# Editing an antibody against a Marinobacterium DUF3081 family protein

The target is a DUF3081 family protein from Marinobacterium: MEHRFSVVSALKAFNRITQRGEKGAEGHVLDGVTARAEYDGYTVSMTDGRVTLYIYFHNKYKFDFERSADLDRFMETLERLSE

The starting antibody Fv, numbered sequentially along each chain: VH: EVQLVESGGGLIQPGGSLRLSCVVSGFTVSKYLMSWIRQAPGKGLEWVSVILTEGETDYADSVKGRFTISRDSSQNTLYLQMNSLRAEDTAVYYCARFTFTDSAWGQGTLVTVSS VL: DIQMTQSPSPLSASVGDRVTITCQASQDILAFLNWYQQKPGKAPKLLIHDAHRLQAGVPSRFSGSGSGTDFTFTISSLQPEDIATYYCQQYFSIPRTFGGGTKVEIK

Computed backbone of the complex, before any changes:
Amino acid sequence: MEHRFSVVSALKAFNRITQRGEKGAEGHVLDGVTARAEYDGYTVSMTDGRVTLYIYFHNKYKFDFERSADLDRFMETLERLSE
Amino acid sequence: EVQLVESGGGLIQPGGSLRLSCVVSGFTVSKYLMSWIRQAPGKGLEWVSVILTEGETDYADSVKGRFTISRDSSQNTLYLQMNSLRAEDTAVYYCARFTFTDSAWGQGTLVTVSS
Amino acid sequence: DIQMTQSPSPLSASVGDRVTITCQASQDILAFLNWYQQKPGKAPKLLIHDAHRLQAGVPSRFSGSGSGTDFTFTISSLQPEDIATYYCQQYFSIPRTFGGGTKVEIK
Repeated sequence: MEHRFSVVSALKAFNRITQRGEKGAEGHVLDGVTARAEYDGYTVSMTDGRVTLYIYFHNKYKFDFERSADLDRFMETLERLSE
Repeated sequence: EVQLVESGGGLIQPGGSLRLSCVVSGFTVSKYLMSWIRQAPGKGLEWVSVILTEGETDYADSVKGRFTISRDSSQNTLYLQMNSLRAEDTAVYYCARFTFTDSAWGQGTLVTVSS
Repeated sequence: DIQMTQSPSPLSASVGDRVTITCQASQDILAFLNWYQQKPGKAPKLLIHDAHRLQAGVPSRFSGSGSGTDFTFTISSLQPEDIATYYCQQYFSIPRTFGGGTKVEIK
């Protein structure tokens, strides 16, 4: 399966996690992904502990990861959560 | 405790200029999305301008080229420079801090543009 | 900019009535929607964020629902202190645009 990154799709996953996920100290957790709204009022983040995605402002984003295999696994999880 | 206090409103003739100030406390003005929102008498809320944490700005079409949002972190103050004022700019002007889960507003300052 | 359309405006209801206000976005905004209450002479007060989540201290008679483009705000049993104008606001994109408002009056 090919990964297709879309900021809109990632925001759907974020919304799913905040709507259905378990609330914790740092945000909501669903399927091993923690979703957090940053205090600046327009940045959100999602992390599985190995990969972190920051969505900064329309069409801007940043991934923080060490291994491409971790990124691939993370992207698969986000795609599933966006459905 | 978060507080926002607007000042600088008043009566001005069309074509005139005013600078609104919003002194904030309980947070650092440059670390949050900050906005100016206005409300004409008896009308709804209208966003006017926004400044992002990295300094990017945007404006409603009705004020582009006439209004400038800025901030001064050393004074913890948000500004709205309003030039070439028109009667339709008459409104209460609010400064606001928006997060994803909350909003904080000032009490507003009235700007009246009338001959 | 995303346009937000509210209805009805205005709205008259009796104490104890169920009041429903709707808000429609010009594009899909997921659940990035706020509801505000504004009383005369006051700044708006945030009641609901994330389309359905009540702010702390907000009475349970207030609720919100919806996602995508169509959203609903409900007061289950209107109280005299609920006389106000209610606004939706999207925060899917910047600028965070408002609906036109719904003035709720007791009659």

All structures and binding effects here are computed predictions, not experimental measurements.

## VL D50→G and VL S93→Y

VL D50, in CDR-L2, hydrogen-bonds to the target's helical Q19, while VL S93, in CDR-L3, makes no steady contact. What happens with glycine and tyrosine in their places?

The design comes out far behind the start in the prediction, with no reliable bound pose. Glycine cannot make aspartate's side-chain bonds, but the bulky tyrosine could also be responsible.

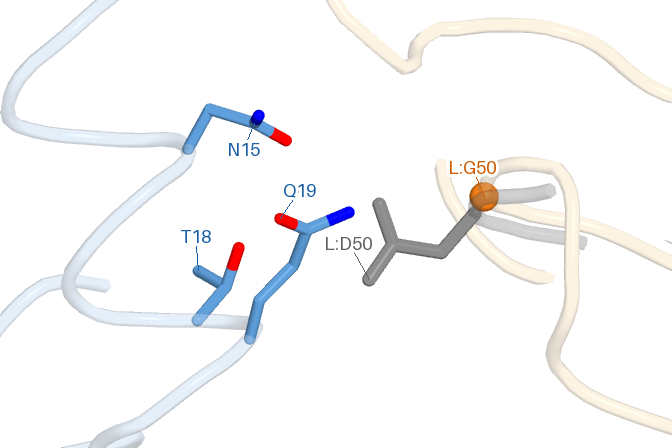
VL D50→G near target N15, T18 and Q19, with the old side chain gray, the new orange and target residues blue. Dashes in these pictures mark polar contacts in a single prediction; a bond that most other predictions lack is treated as absent in the text.

## VH Y32→V and VH T99→L

VH Y32, in CDR-H1, rests against the target's loop residue Y39. VH T99, in CDR-H3, only grazes target Y39 and G41. How does an aliphatic pair fare here?

It is predicted to boost binding, and this design becomes the current lead. VH V32 and L99 both contact target Y39, perhaps giving its ring a better nonpolar seat. Neither edit can be credited alone.

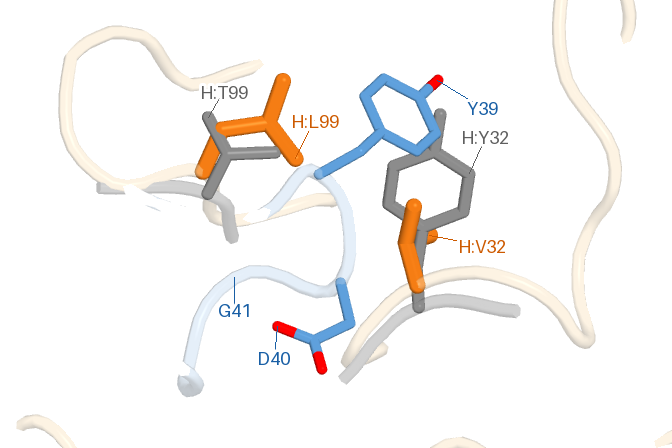
VH Y32→V and T99→L beside target Y39, D40 and G41.

## VH L33→F and VL R53→S

VH L33, in CDR-H1, lies against target Y42 and shares a backbone hydrogen bond with target D40. VL R53, in CDR-L2, bonds to the backbone of target T18. What follows from enlarging one and shortening the other?

Predicted binding is about unchanged, so the current lead stays. VH F33 keeps the old contacts and adds target G41, while VL S53 loses its hold. A gain and a loss may cancel, or both may matter little.

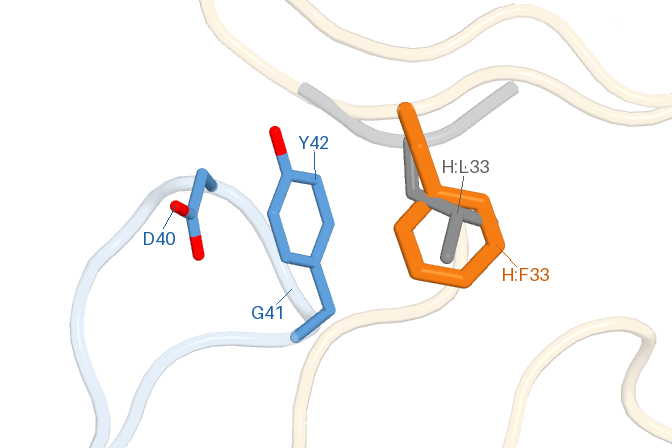
VH L33→F beside target D40, G41 and Y42.

## VH L52→D

VH L52, in CDR-H2, sits against the rings of target Y42 and F57. How does an acid do there?

The edit is predicted to diminish binding and is dropped. VH D52 still touches both rings, but VH F100 loses target T43 and VL I94 loses target Y42. A charge is probably a poorer partner for these aromatics than leucine.

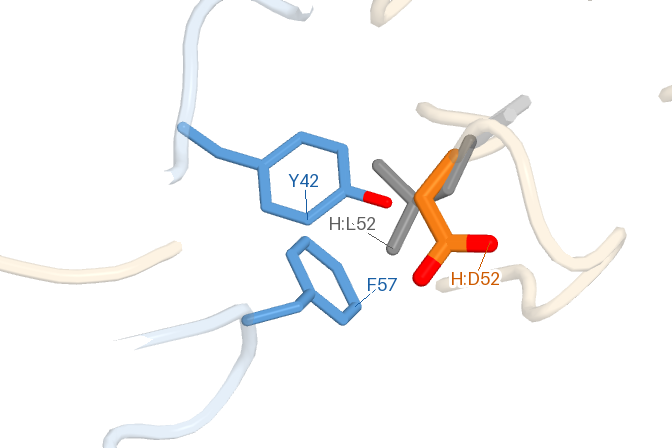
VH L52→D against target Y42 and F57.

## VH V32→Y and VL H52→N

VH V32 contacts target Y39, and VL H52, in CDR-L2, hydrogen-bonds to target Q19. What if the tyrosine returns and the histidine becomes asparagine?

This design falls behind the current lead in the prediction. Both new residues keep those partners, but VH L99 loses target Y39. The tyrosine may crowd the leucine out, though the VL edit could contribute.

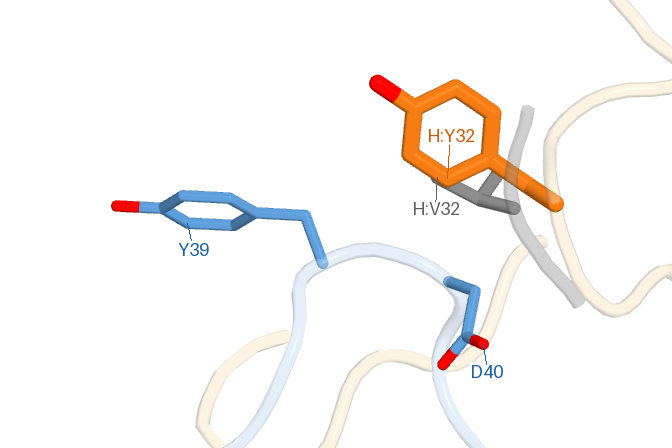
VH V32→Y near target Y39 and D40.

## VH F100→V

VH F100, in CDR-H3, nestles among target A37, G41, Y42, T43 and V44, where a loop meets its flanking strands. What does valine do in that space?

It is predicted to diminish binding. VH V100 loses target T43 while keeping the other neighbors, and likely fills the hollow less completely than the ring.

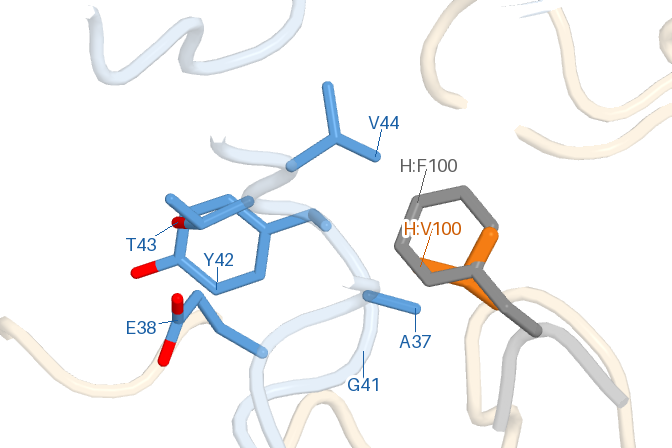
VH F100→V among target A37, E38, G41, Y42, T43 and V44.

## VH V32→Y and VH M34→I

The tyrosine again replaces VH V32 beside target Y39, now with isoleucine for VH M34, which has no steady target contact. How does this pairing compare?

In the prediction it comes out behind. VH I34 stays off the interface, and VH L99 again loses target Y39, strengthening the suspicion that VH Y32 interferes with it. VH E56 also loses target F57.

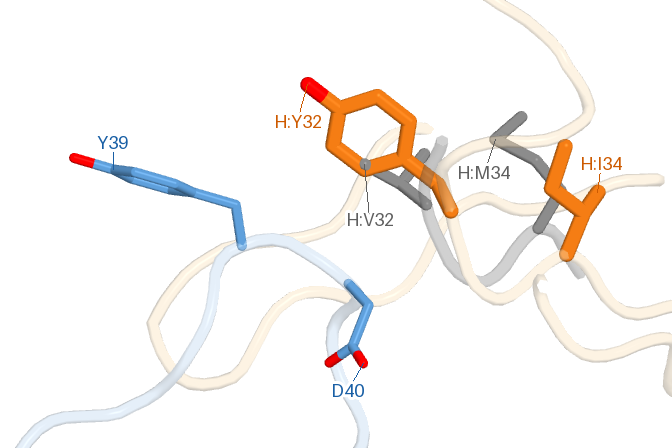
VH V32→Y and M34→I, with target Y39 and D40.

## VH L33→D and VH F100→I

VH L33 meets target D40 and Y42, and VH F100 fills the hollow by target A37 and V44. What do aspartate and isoleucine bring?

They are predicted to diminish binding sharply, and no dependable pose emerges. An acid beside target D40 may be repelled, and isoleucine lacks the ring's breadth, but the effects cannot be separated.

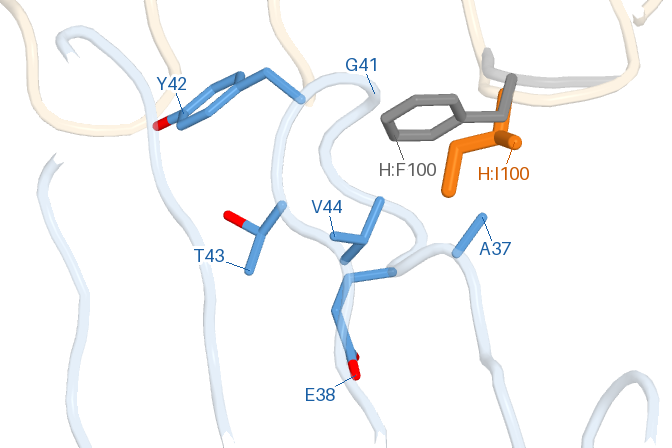
VH F100→I, overlaid on the current lead's pose, with target A37, E38, G41, Y42, T43 and V44.

## VH F100→S

Now only VH F100 changes, in its hollow between target A37 and V44. How does a small polar residue fare?

The design lands far behind in the prediction. VH S100 merely brushes target A37, and VL D50 loses a hydrogen bond to target Q19. Together with the milder loss for valine, this suggests the site needs nonpolar bulk.

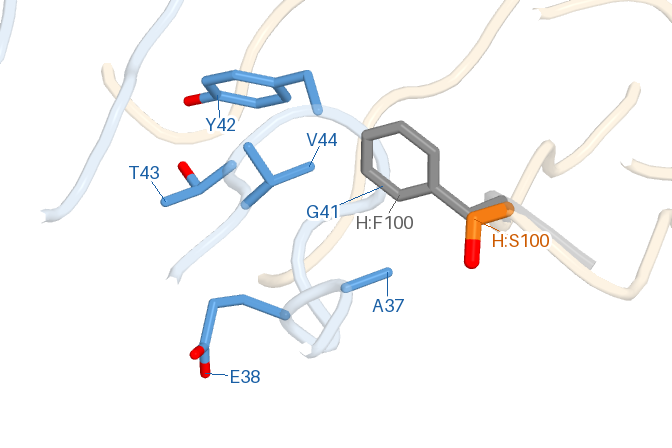
VH F100→S with target A37, E38, G41, Y42, T43 and V44.

## VH V32→A and VH T53→F

VH V32 touches target Y39, and VH T53, in CDR-H2, hydrogen-bonds to target Y42. What comes of trimming the first and making the second aromatic?

The pair is predicted to diminish binding greatly, leaving no trustworthy pose. Phenylalanine lacks threonine's hydroxyl and may not fit, while alanine offers target Y39 less surface. Either could be the cause.

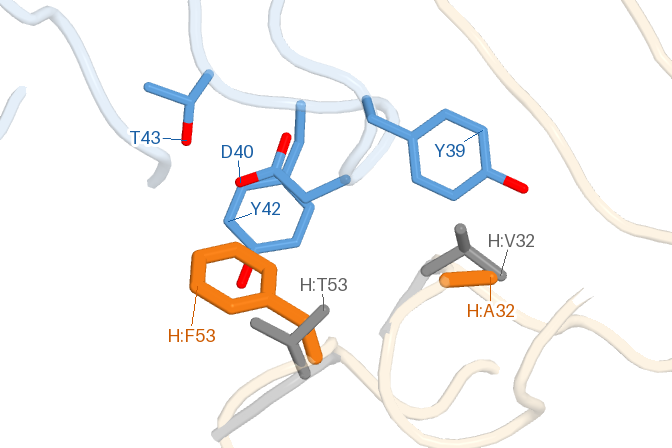
VH T53→F and V32→A, overlaid on the current lead's pose, with target Y39, D40, Y42 and T43.

## VH L52→Q and VL F92→T

VH L52 contacts target Y42 and F57, while VL F92, in CDR-L3, leans on the target's helical L11. What if both turn polar?

The prediction puts this design far behind, without a convincing pose. Weakening separate hydrophobic patches at once may explain it, though each edit's share is unknown.

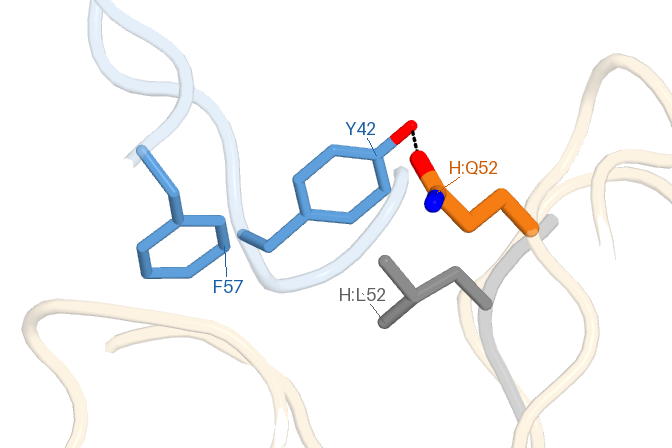
VH L52→Q near target Y42 and F57.

## VH L33→N and VL I94→M

VH L33 lies by target D40 and Y42, and VL I94, in CDR-L3, touches target Y42 and F57. How do asparagine and methionine compare?

A steep drop in binding is predicted, and the pose is uncertain. As with the earlier aspartate, a polar residue at VH 33 may suit target Y42 poorly, but both were tried alongside another edit.

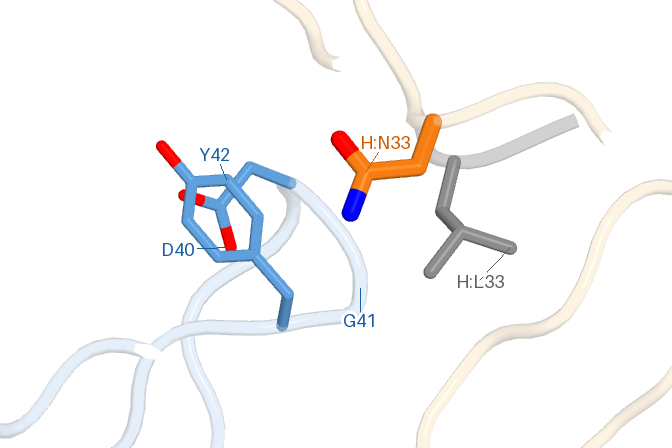
VH L33→N near target D40, G41 and Y42.

## VH L52→D and VL A31→T

Aspartate again replaces VH L52 against target Y42 and F57. Threonine replaces VL A31, in CDR-L1, whose backbone hydrogen-bonds to target N15. What is the combined effect?

The design comes out ahead in the prediction and becomes the current lead, carrying both edits forward. VH D52 touches the same rings, and VL T31 hydrogen-bonds to target N15 and Q19. Since the aspartate alone fell behind, the gain points to threonine, whose hydroxyl suits these amides.

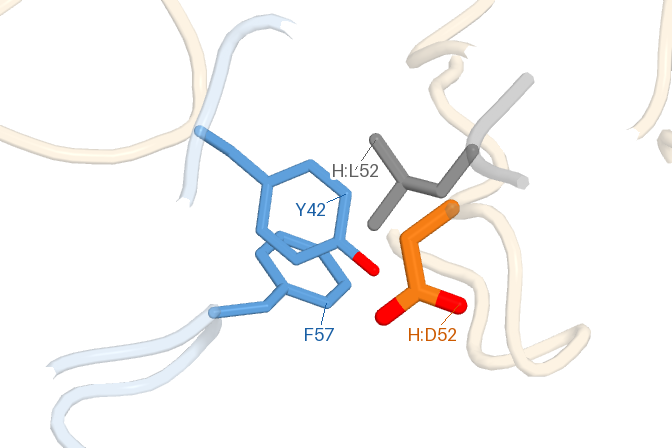
VH L52→D beside target Y42 and F57.

## VH F98→Q

VH F98, in CDR-H3, only skims target D40 and G41. What does glutamine change?

It is predicted to boost binding, giving a new current lead. VH Q98 just grazes target G41, so its own contacts do not explain the gain. VH L33 now reaches target F57, which may reflect a small repacking.

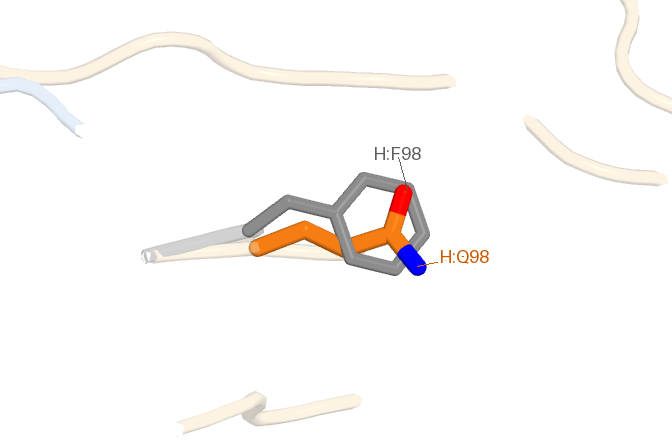
VH F98→Q, with no target residue close enough to draw.

## VH V32→I and VH L33→F

VH V32 now contacts target Y39 and D40. VH L33 bonds to the backbone of target D40 and touches target Y42 and F57. What happens when both grow?

The larger pair comes out behind in the prediction. Both keep their partners, but VH T53 loses its hydrogen bonds to target Y42, and VH D52 loses contact with it. The added bulk may displace that tyrosine.

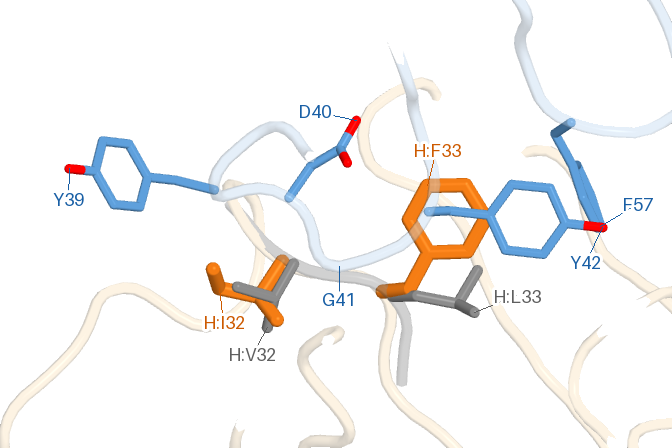
VH L33→F and V32→I with target Y39, D40, G41, Y42 and F57.

## VL T31→S

VL T31 hydrogen-bonds to target N15 and Q19 and also presses against Q19. What does removing its methyl group do?

The edit is predicted to diminish binding. VL S31 keeps the hydrogen bonds but loses the packing, so the methyl probably adds useful contact or steadies the hydroxyl.

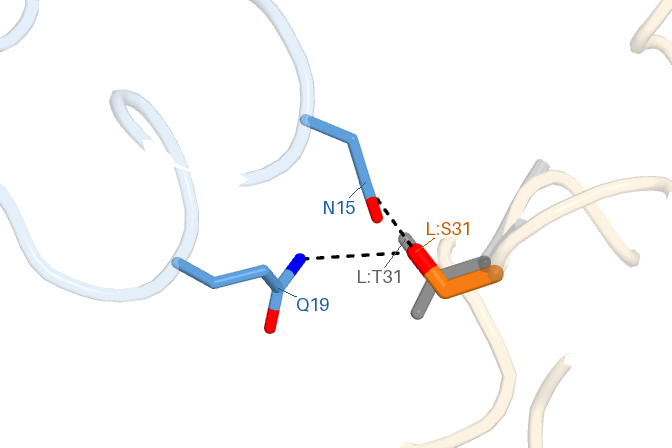
VL T31→S beside target N15 and Q19.

## What the target wants

The best design overall carries VH Y32→V, L52→D, F98→Q and T99→L with VL A31→T. It comes out far ahead of the start in the prediction, with a confidently modelled interface.

Its sequence: VH: EVQLVESGGGLIQPGGSLRLSCVVSGFTVSKVLMSWIRQAPGKGLEWVSVIDTEGETDYADSVKGRFTISRDSSQNTLYLQMNSLRAEDTAVYYCARQLFTDSAWGQGTLVTVSS VL: DIQMTQSPSPLSASVGDRVTITCQASQDILTFLNWYQQKPGKAPKLLIHDAHRLQAGVPSRFSGSGSGTDFTFTISSLQPEDIATYYCQQYFSIPRTFGGGTKVEIK

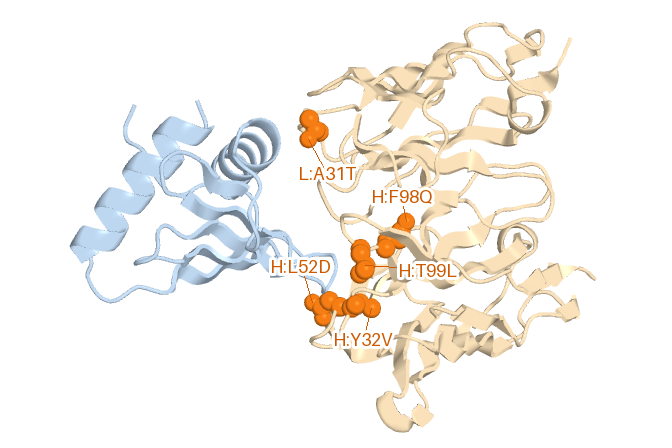
The final complex, target pale blue and binder pale orange, with side chains that differ from the start as orange spheres.

Around the target's Y39–T43 loop, the predictions favor fitted nonpolar packing: phenylalanine at VH 100, and the pairing of VH V32 and L99 on target Y39. VH L33 and the hydrogen-bonding VH T53 hold target Y42, while the peripheral VH 98 does better as glutamine than phenylalanine. VH D52 is carried along, but is unfavorable when tried alone.

On the target's helix, they favor threonine at VL 31, offering a hydroxyl and a methyl to target N15 and Q19. The best design also keeps VL D50 and H52 bonded to target Q19, VL F92 on target L11 and VL I94 on target F57, though none was tested alone.

The predictions most clearly discourage shrinking VH F100 or trimming VL T31 to serine. With less certainty, since these edits came in pairs, they also disfavor polar residues at VH 33, extra bulk at VH 32 or 53, and removing the side chain of VL D50.